Predicted effects of sequence changes in a 90-residue minibinder against pyruvate synthase subunit PorC

The target is pyruvate synthase subunit PorC from Clostridia, possibly a single domain of it.

Target sequence: MVVDETLLSAVDVTAGLKKEGAIVINSSKSPAELRPLLKGYEGRVCTIDAGKISEEELGKNFPNTPMLAAIVRVSGVIGEEEFIKDMEGSFKHKFASKPQVIEGNMRALKRSLEEVQVG

Starting binder, the first incumbent: NKFDRKKFIFRLLLKLLLYLPPFDDDDAQLFIVFIDDDGTFTVIIEDKNGRIMIIYLDDDGMVVVVYEDDDGDIIRFYVDEDGNLIRIKN

Structure prediction before any mutation:
């Protein structure tokens, strides 16, 4: 349901990050809503509601594919078209007997690339 | 070749995140990724039982996976260039 904001505060997950980095968080909250919990972190704060996307596209809370898409969008290390092609191959390999899972993951992937929030 | 190395390591991270527990399990509740401009990263995942998995790029450029097993033992692996998990002995 709601990301455990107490854990974010207690772990102090930003202490070692450089101001040029990014943090990507599975959350229904916007970057602006989460930034106060990050103890003065100055880098990019990025969020994606991976639970909502996966529930709607796959029928279960499975944040893997949305988080991978957010990481690619934020990092830019590989091109998004290349990423989509690579991931389709990986889904076909991992879920070979479950075409509906492949299709749901492809929908989740493409949707997540569009819905990641950066602040 | 720095660009090629970053791309290779990031593809390895993507494969690990697709195939490793808890990614085969819908129990993951917290999922945080830190990414630095130089390609350094740390991934922190907490399952619904409160167990933590950490995946990071160490100082030697190796991808390391650390997690707590069902018995409470800390399990550490590095990932070799072929994507194999090699257990690090305590």
């Amino acid at each position: 349901m709601v990301v455990d904001e107490t854990l974010l505060s207690a772990v102090d997950v930003t202490a070692g990050l450089k101001k040029e980095g990014a943090i990507v968080i599975n959350s229904s909250k916007s970057p602006a809503e989460l930034r106060p919990l990050l103890k003065g972190y100055e880098g990019r704060v990025c969020t994606i509601d991976a639970g909502k996307i996966s529930e709607e596209e796959l029928g279960k809370n499975f944040p893997n594919t949305p988080m991978l898409a957010a990481i690619v969008r934020v990092s830019g290390v590989i091109g998004e078209e290349e990423f989509i092609k690579d991931m389709e191959g990986s889904f076909k390999h991992k879920f070979a007997s479950k075409p509906q899972v492949i299709e749901g993951n492809m929908r989740a992937l493409k949707r997540s690339l569009e819905e990641v929030q950066v602040g | 070749n720095k660009f090629d190395r970053k791309k290779f390591i990031f593809r390895l991270l993507l494969k690990l995140l697709l195939y490793l527990p808890p990614f085969d399990d819908d129990d993951a509740q917290l999922f945080i990724v830190f990414i630095d401009d130089d390609g350094t990263f740390t991934v922190i995942i907490e399952d619904k039982n409160g167990r933590i998995m950490i995946i990071y790029l160490d100082d030697d450029g190796m991808v390391v996976v650390v997690y707590e097993d069902d018995d409470g033992d800390i399990i550490r692996f590095y990932v070799d260039e072929d994507g194999n998990l090699i257990r690090i002995k305590n």

Both the complex structures and the verdicts on binding drawn from them are computed; nothing here is measured.

Introduced into this binder, F10L + L18E + E46W is predicted to be a large setback for binding, so the incumbent stays. In the incumbent, F10 and L18 lie on helix 1. F10 fills a greasy patch formed by the target's I71, V72, S75 and V77, while L18 packs against M87, S90, F91 and the chain of K94. E46, on strand 2, only grazes L7. The variant's complex is not modelled with confidence, so its new contacts cannot be read. A likely contributor is L18E, which puts a negative charge among largely nonpolar neighbors, but the three changes are not separated.

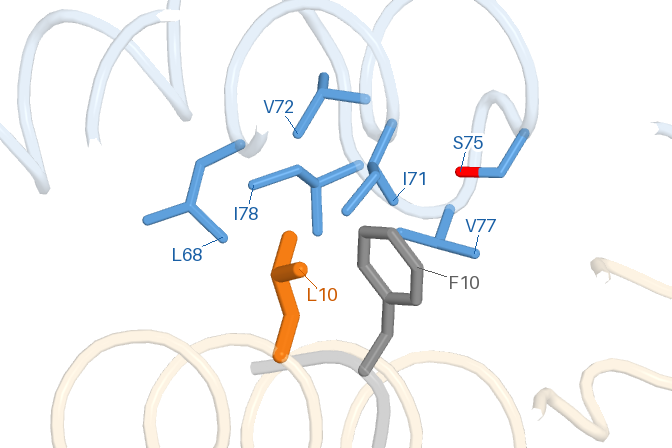
Close-up of F10L, with the old side chain in gray, the new one in orange and target residues L68, I71, V72, S75, V77 and I78 in blue. Only one of the repeated predictions is pictured each time, with dashes for its possible hydrogen bonds; some don't hold up in repeat predictions, and the text doesn't count them.

Binding to the target is what is examined for the K6V + Y19E + E46V variant, and the predicted result is a heavy loss relative to the running best, which remains the starting binder. On helix 1, K6 lies against the target's V77, and Y19 hydrogen-bonds to H93 and packs on K94. E46 again has only a slight contact with L7. Here too the modelled complex is unreliable, and the old contacts alone do not show which change does the damage.

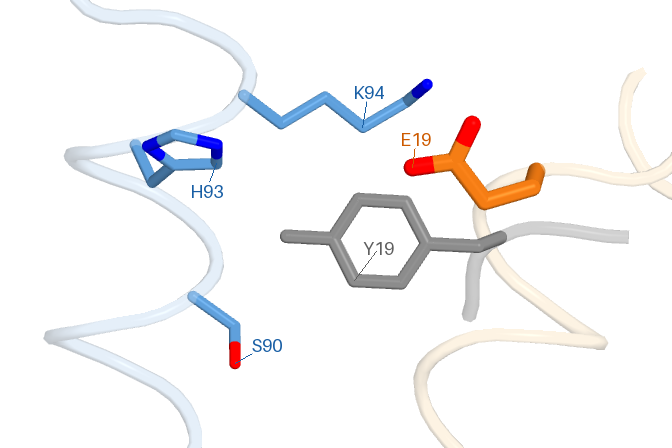
Close-up of Y19E with target residues S90, H93 and K94.

Binding of the binder after F31M + F34L is predicted to be better than that of the running best, and this variant becomes the incumbent. Both residues sit on strand 1. F31 packs on the target's M67; M31 turns to V3 and L7 and keeps the backbone pairing with N26. F34 touches V13, L17 and I23, and L34 keeps the last two. F10 also gains contacts with L68, I78 and F83, while L14 loses V72 and F83. Perhaps the slimmer, nonaromatic side chains let the two surfaces settle more closely, though the changes are tested only as a pair.

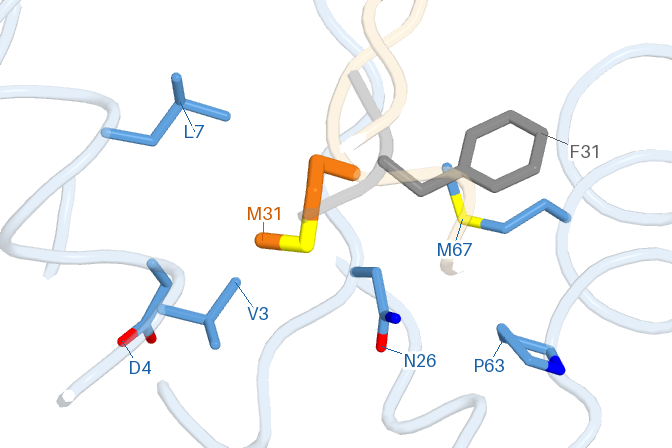
Close-up of F31M with target residues V3, D4, L7, N26, P63 and M67.

By the model's reckoning, the L14Q variant is a stronger binder than the running best, and it is carried forward. Position 14 is on helix 1, where both the leucine and the glutamine pack on the target's M87. Elsewhere R11 gains I78 and L18 gains F91, but the backbones of L17 and L30 lose hydrogen bonds to N64 and N26. Glutamine can touch a nonpolar residue with its carbon chain while its amide tolerates water, which may suit this position.

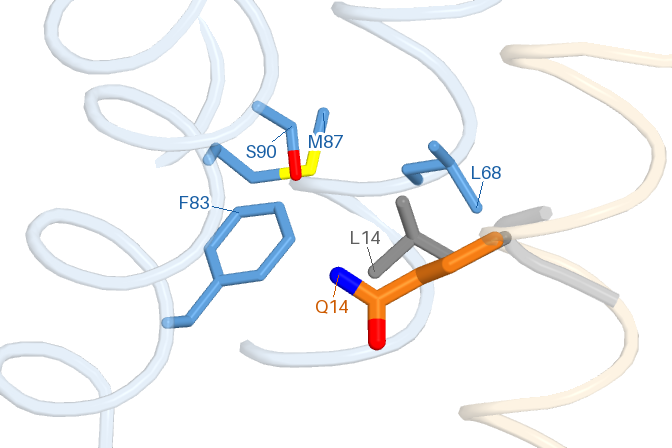
Close-up of L14Q with target residues L68, F83, M87 and S90.

Here is the call for Q29M + I32F + E46V: predicted binding is down, and the incumbent is kept. Q29 and I32 are on strand 1, E46 on strand 2. Q29 packs on the target's P63, a contact that M29 mostly gives up. I32 touches L7 and I23, whereas F32 reaches L7, L8, I23 and I25, and V46 picks up V3. The variant therefore has more nonpolar contact overall, and the contact list does not explain the loss.

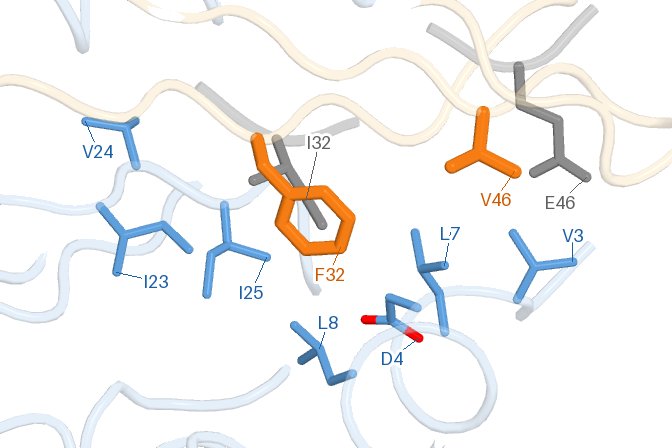
Close-up of I32F and E46V with target residues V3, D4, L7, L8, I23, V24 and I25.

When you put M62N into the binder, predicted affinity for the target holds, and the incumbent is unchanged. M62 is on strand 4 and has no steady contact with the target; neither does N62. Swapping a greasy side chain for a polar one probably matters little here because the position lies away from the interface.

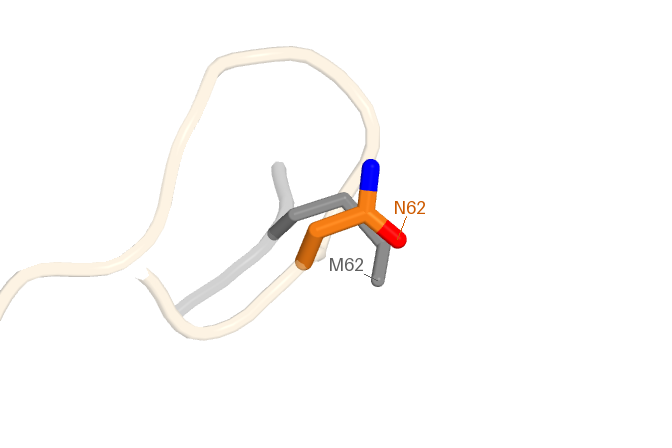
Close-up of M62N, where no target residue is close enough to be drawn.

Introduced into this binder, D24E + V33L is predicted to be a large setback for binding, and the incumbent stays. D24, in the loop after helix 1, hydrogen-bonds through its backbone to the target's K94. V33, in the middle of strand 1, pairs backbone to backbone with V24 and packs on I71. No trustworthy complex is modelled for the variant. Both changes add length, and the bulkier leucine may not fit where the two strands meet, but the pair is not split.

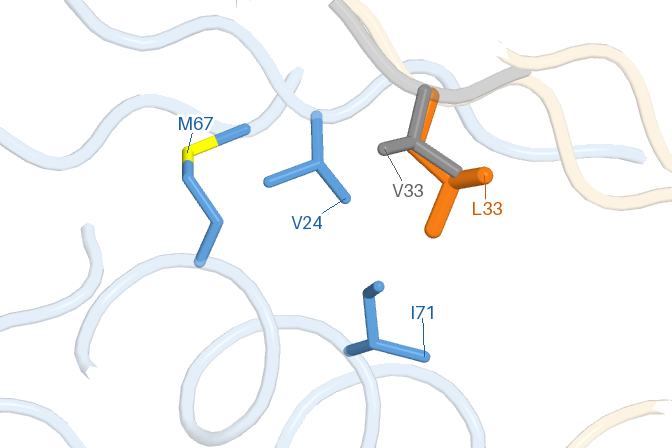
Close-up of V33L with target residues V24, M67 and I71.

Binding to the target is what is examined for the I45M variant, and the predicted result is a gain over the running best, making it the new incumbent. I45, on strand 2, has no steady contact, while M45 just brushes the target's N64. The larger shift is nearby: D25 now packs on F62 and N64, and its side chain hydrogen-bonds to the backbone of N64. In exchange, Q14 loses M87, Y19 loses H93, and D26 loses a salt bridge with K60. The new D25 contacts may account for the gain, though how M45 would bring them about is unclear.

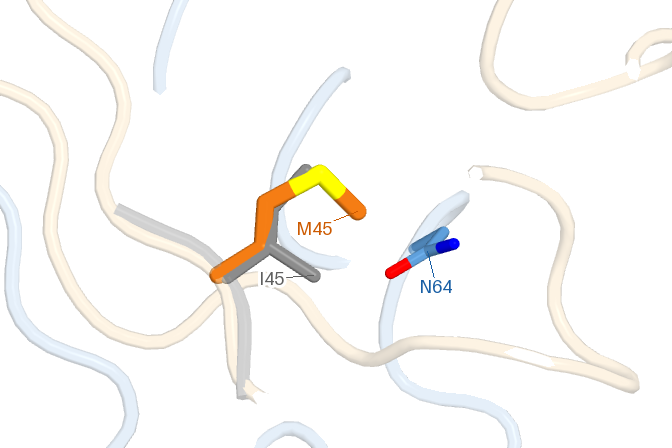
Close-up of I45M with target residue N64.

Binding of the binder after F3R is predicted to be on par with that of the running best, which is retained. F3, near the start of helix 1, has a marginal contact with the target's V77, and R3 has no steady contact. So little is at stake at this edge that exchanging an aromatic ring for a positive charge probably costs almost nothing.

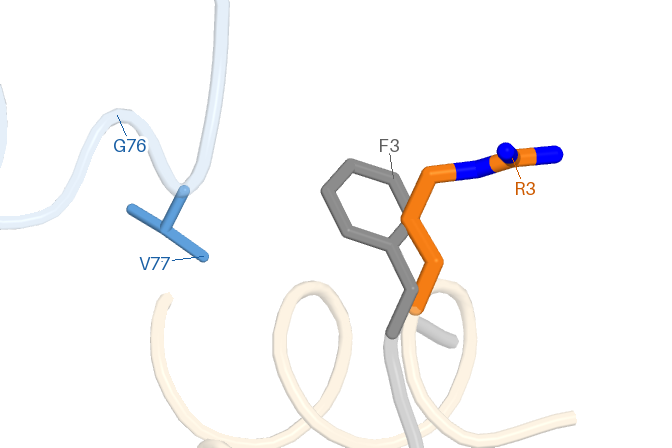
Close-up of F3R with target residues G76 and V77.

By the model's reckoning, the D26R + L30K + L34F variant is a weaker binder than the running best, so the incumbent stands. In the loop, D26 barely meets the target's F62; R26 packs on F62 and F95 but comes close to the like-charged K94. On strand 1, L30 packs on M67, while K30 turns to D4 and L7 and forms a salt bridge with D4. L34 leaves L17 and I23, and F34 packs on V11 instead. D25 also loses its contacts with F62 and N64. The new salt bridge evidently does not offset the other losses, whichever change causes them.

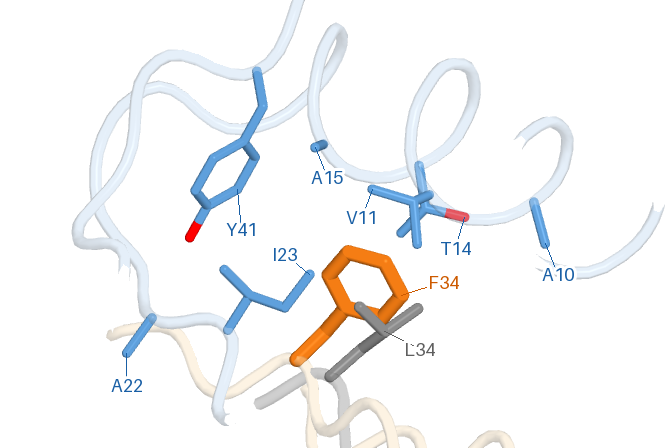
Close-up of L34F with target residues A10, V11, T14, A15, A22, I23 and Y41.

Here is the call for L18M + D36E: predicted binding is flat, and the incumbent is kept. On helix 1, L18 packs on the target's M87; M18 shifts to S90 and F91 and keeps the backbone hydrogen bond to K94. On strand 1, D36 packs on L17, and E36 makes only light contact with G16, L17 and G21. Each change preserves the character of its side chain, nonpolar or acidic, which may be why little changes.

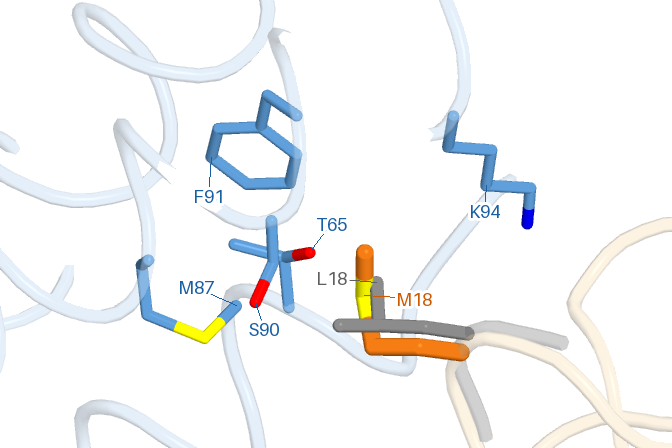
Close-up of L18M with target residues T65, M87, S90, F91 and K94.

When you put L30K + D70K + D73R into the binder, predicted affinity for the target falls sharply, and the incumbent remains. L30 packs on the target's M67, and its backbone hydrogen-bonds to N26 and N64. K30 packs on D4 and L7 instead. D70 and D73 lie away from the target and stay out of contact after changing. D25 again loses F62 and its hydrogen bond to N64. Trading a nonpolar contact for a charged side chain may hurt at position 30, but the contacts do not show what the two distant charge reversals contribute.

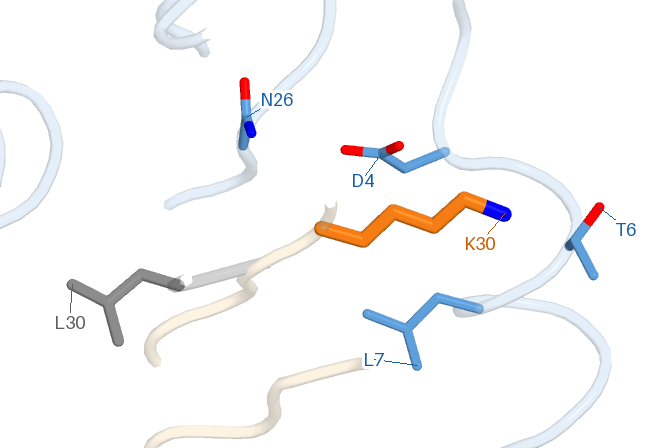
Close-up of L30K, with the old binder laid onto the new pose, and target residues D4, T6, L7 and N26.

Introduced into this binder, Y19E + G39L + I52L is predicted to be an improvement for binding, and the variant becomes the incumbent. Y19 makes only faint contact with the target's S90, H93 and K94, and E19 makes none that lasts. On strand 2, G39 touches nothing, whereas L39 packs on S75 and V77. On strand 3, L52 lightly meets L7, where I52 has no steady contact. L17 also regains its backbone hydrogen bond to N64. The clearest new contact is L39 against a partly nonpolar patch, but no variant isolates it from its partners.

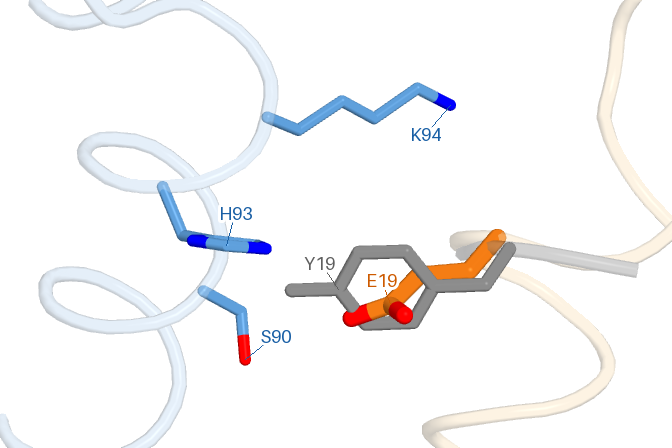
Close-up of Y19E with target residues S90, H93 and K94.

Binding to the target is what is examined for the P21F + K89P variant, and the predicted result is a heavy loss relative to the running best, which is retained. P21 is in the loop after helix 1, and K89 is near the end of the chain. Neither touches the target before or after the change, yet the backbones of L17 and F23 both lose hydrogen bonds to the target's N64. Because proline restricts the backbone, removing one or adding one may disturb the binder's own shape.

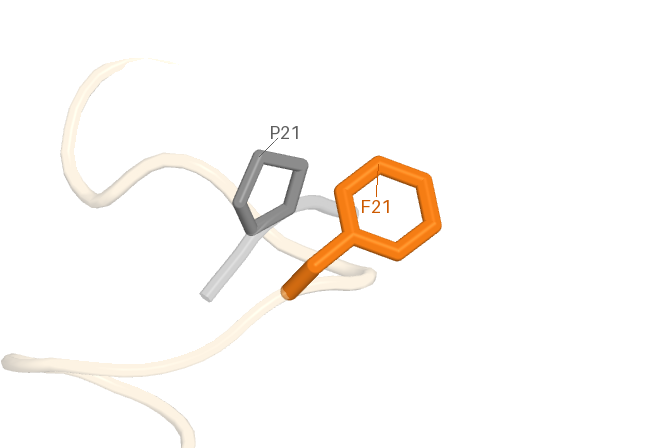
Close-up of P21F, where no target residue is close enough to be drawn.

Binding of the binder after A28T is predicted to be on par with that of the running best, and the incumbent stays. A28, at the start of strand 1, lightly touches the target's N64, and T28 does the same. The small added hydroxyl and methyl groups probably meet too little of the target to matter.

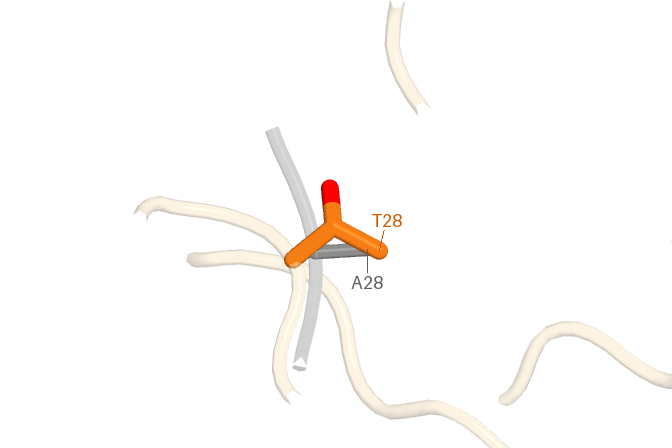
Close-up of A28T, where no target residue is close enough to be drawn.

By the model's reckoning, the L30K + D37E + F41I variant is a much weaker binder than the running best, so nothing is carried forward. K30 gives up M67 and packs on the target's D4. E37 keeps D37's salt bridge with K18, and also its awkward closeness to the acidic E20. On strand 2, F41 packs on I71 and V77, while the smaller I41 barely reaches I71. Lost nonpolar contact at positions 30 and 41 is a plausible cause, with the shares of each unknown.

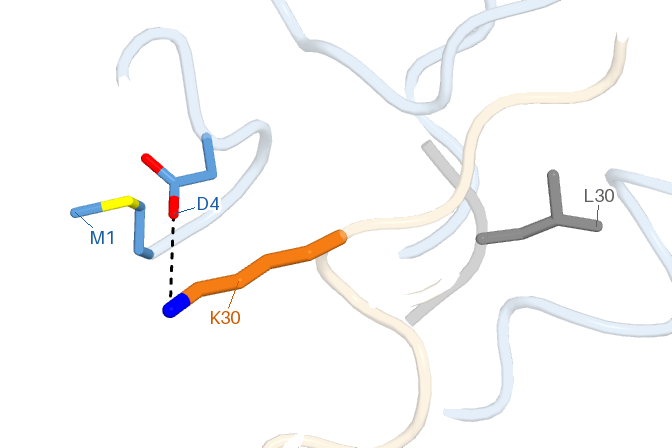
Close-up of L30K, with the old binder laid onto the new pose, and target residues M1 and D4.

Here is the call for K6A + L30K + L34V: predicted binding is down, and the incumbent stays. At position 6, lysine and alanine alike have only a marginal contact with the target's V77. K30 again leaves M67 for D4. V34 keeps L17 and I23 and adds V13, and D24 gains a salt bridge with K94, while L39 loses V77 and Q29 loses P63. The exchange of a nonpolar contact for a charged one at position 30 may outweigh these gains, although the three changes arrive together.

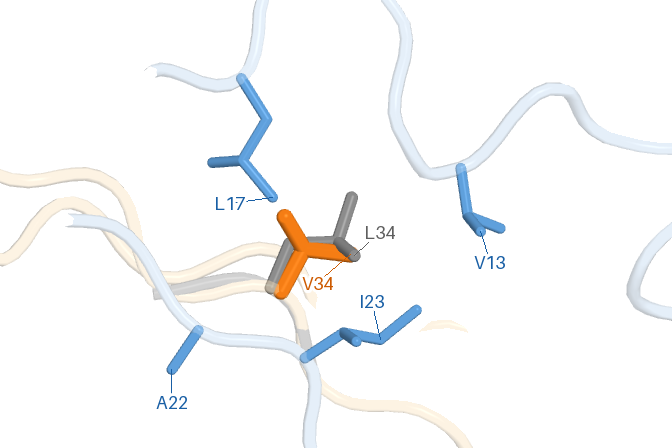
Close-up of L34V with target residues V13, L17, A22 and I23.

The overall best is the Y19E + G39L + I52L variant, which also carries F31M, F34L, L14Q and I45M. It is predicted to bind far better than the starting binder.

Final binder: NKFDRKKFIFRLLQKLLLELPPFDDDDAQLMIVLIDDDLTFTVIMEDKNGRLMIIYLDDDGMVVVVYEDDDGDIIRFYVDEDGNLIRIKN

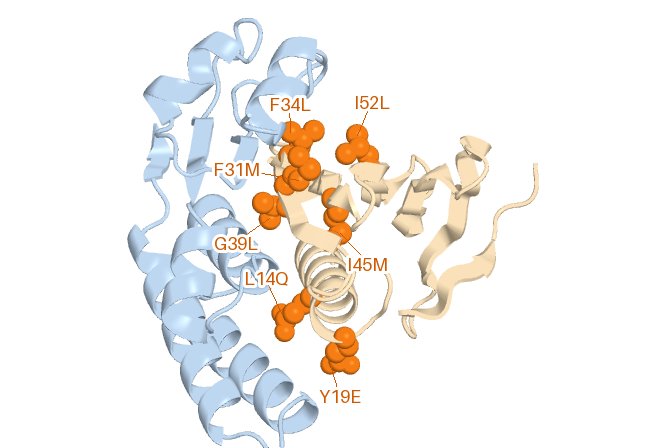
The whole final complex, with the target in pale blue, the binder in pale orange, and the side chains that differ from the start shown as orange spheres.

Taken together, the predictions favor a binder that meets this target with one helix and one edge strand. On the helix, F10, L17 and L18 supply nonpolar side chains to a surface that includes the target's L68, I71 and M87. Methionine is tolerated at 18, whereas glutamate there appears only in a variant that fails badly. K7 and R11 offer positive charge to the target's E82 and D86, a sensible match that no variant tests. Position 14 accepts a polar glutamine beside M87.

On strand 1, M31, V33 and I35 pair through their backbones with the target's N26, V24 and A22, and their side chains should be nonpolar and fitted in size. Leucine at 33 and phenylalanine at 32 occur only in weaker variants, each with other changes. At 34, leucine is favored over the phenylalanine it replaces, and valine does no better, again only in combinations. Position 30 favors leucine against M67: lysine reaches D4, but all four variants carrying it are predicted to be weaker, never with lysine as the sole change.

Around this core, D25 is useful where it can hydrogen-bond to N64, D37 pairs with K18 despite nearby E20, and L39 and F41 cover S75, V77 and I71 with nonpolar surface. Positions 3, 28 and 62 leave room for change. The predictions advise against placing charge in the nonpolar contacts, adding bulk along the paired strand, and altering prolines near the loops, even where those residues never touch the target.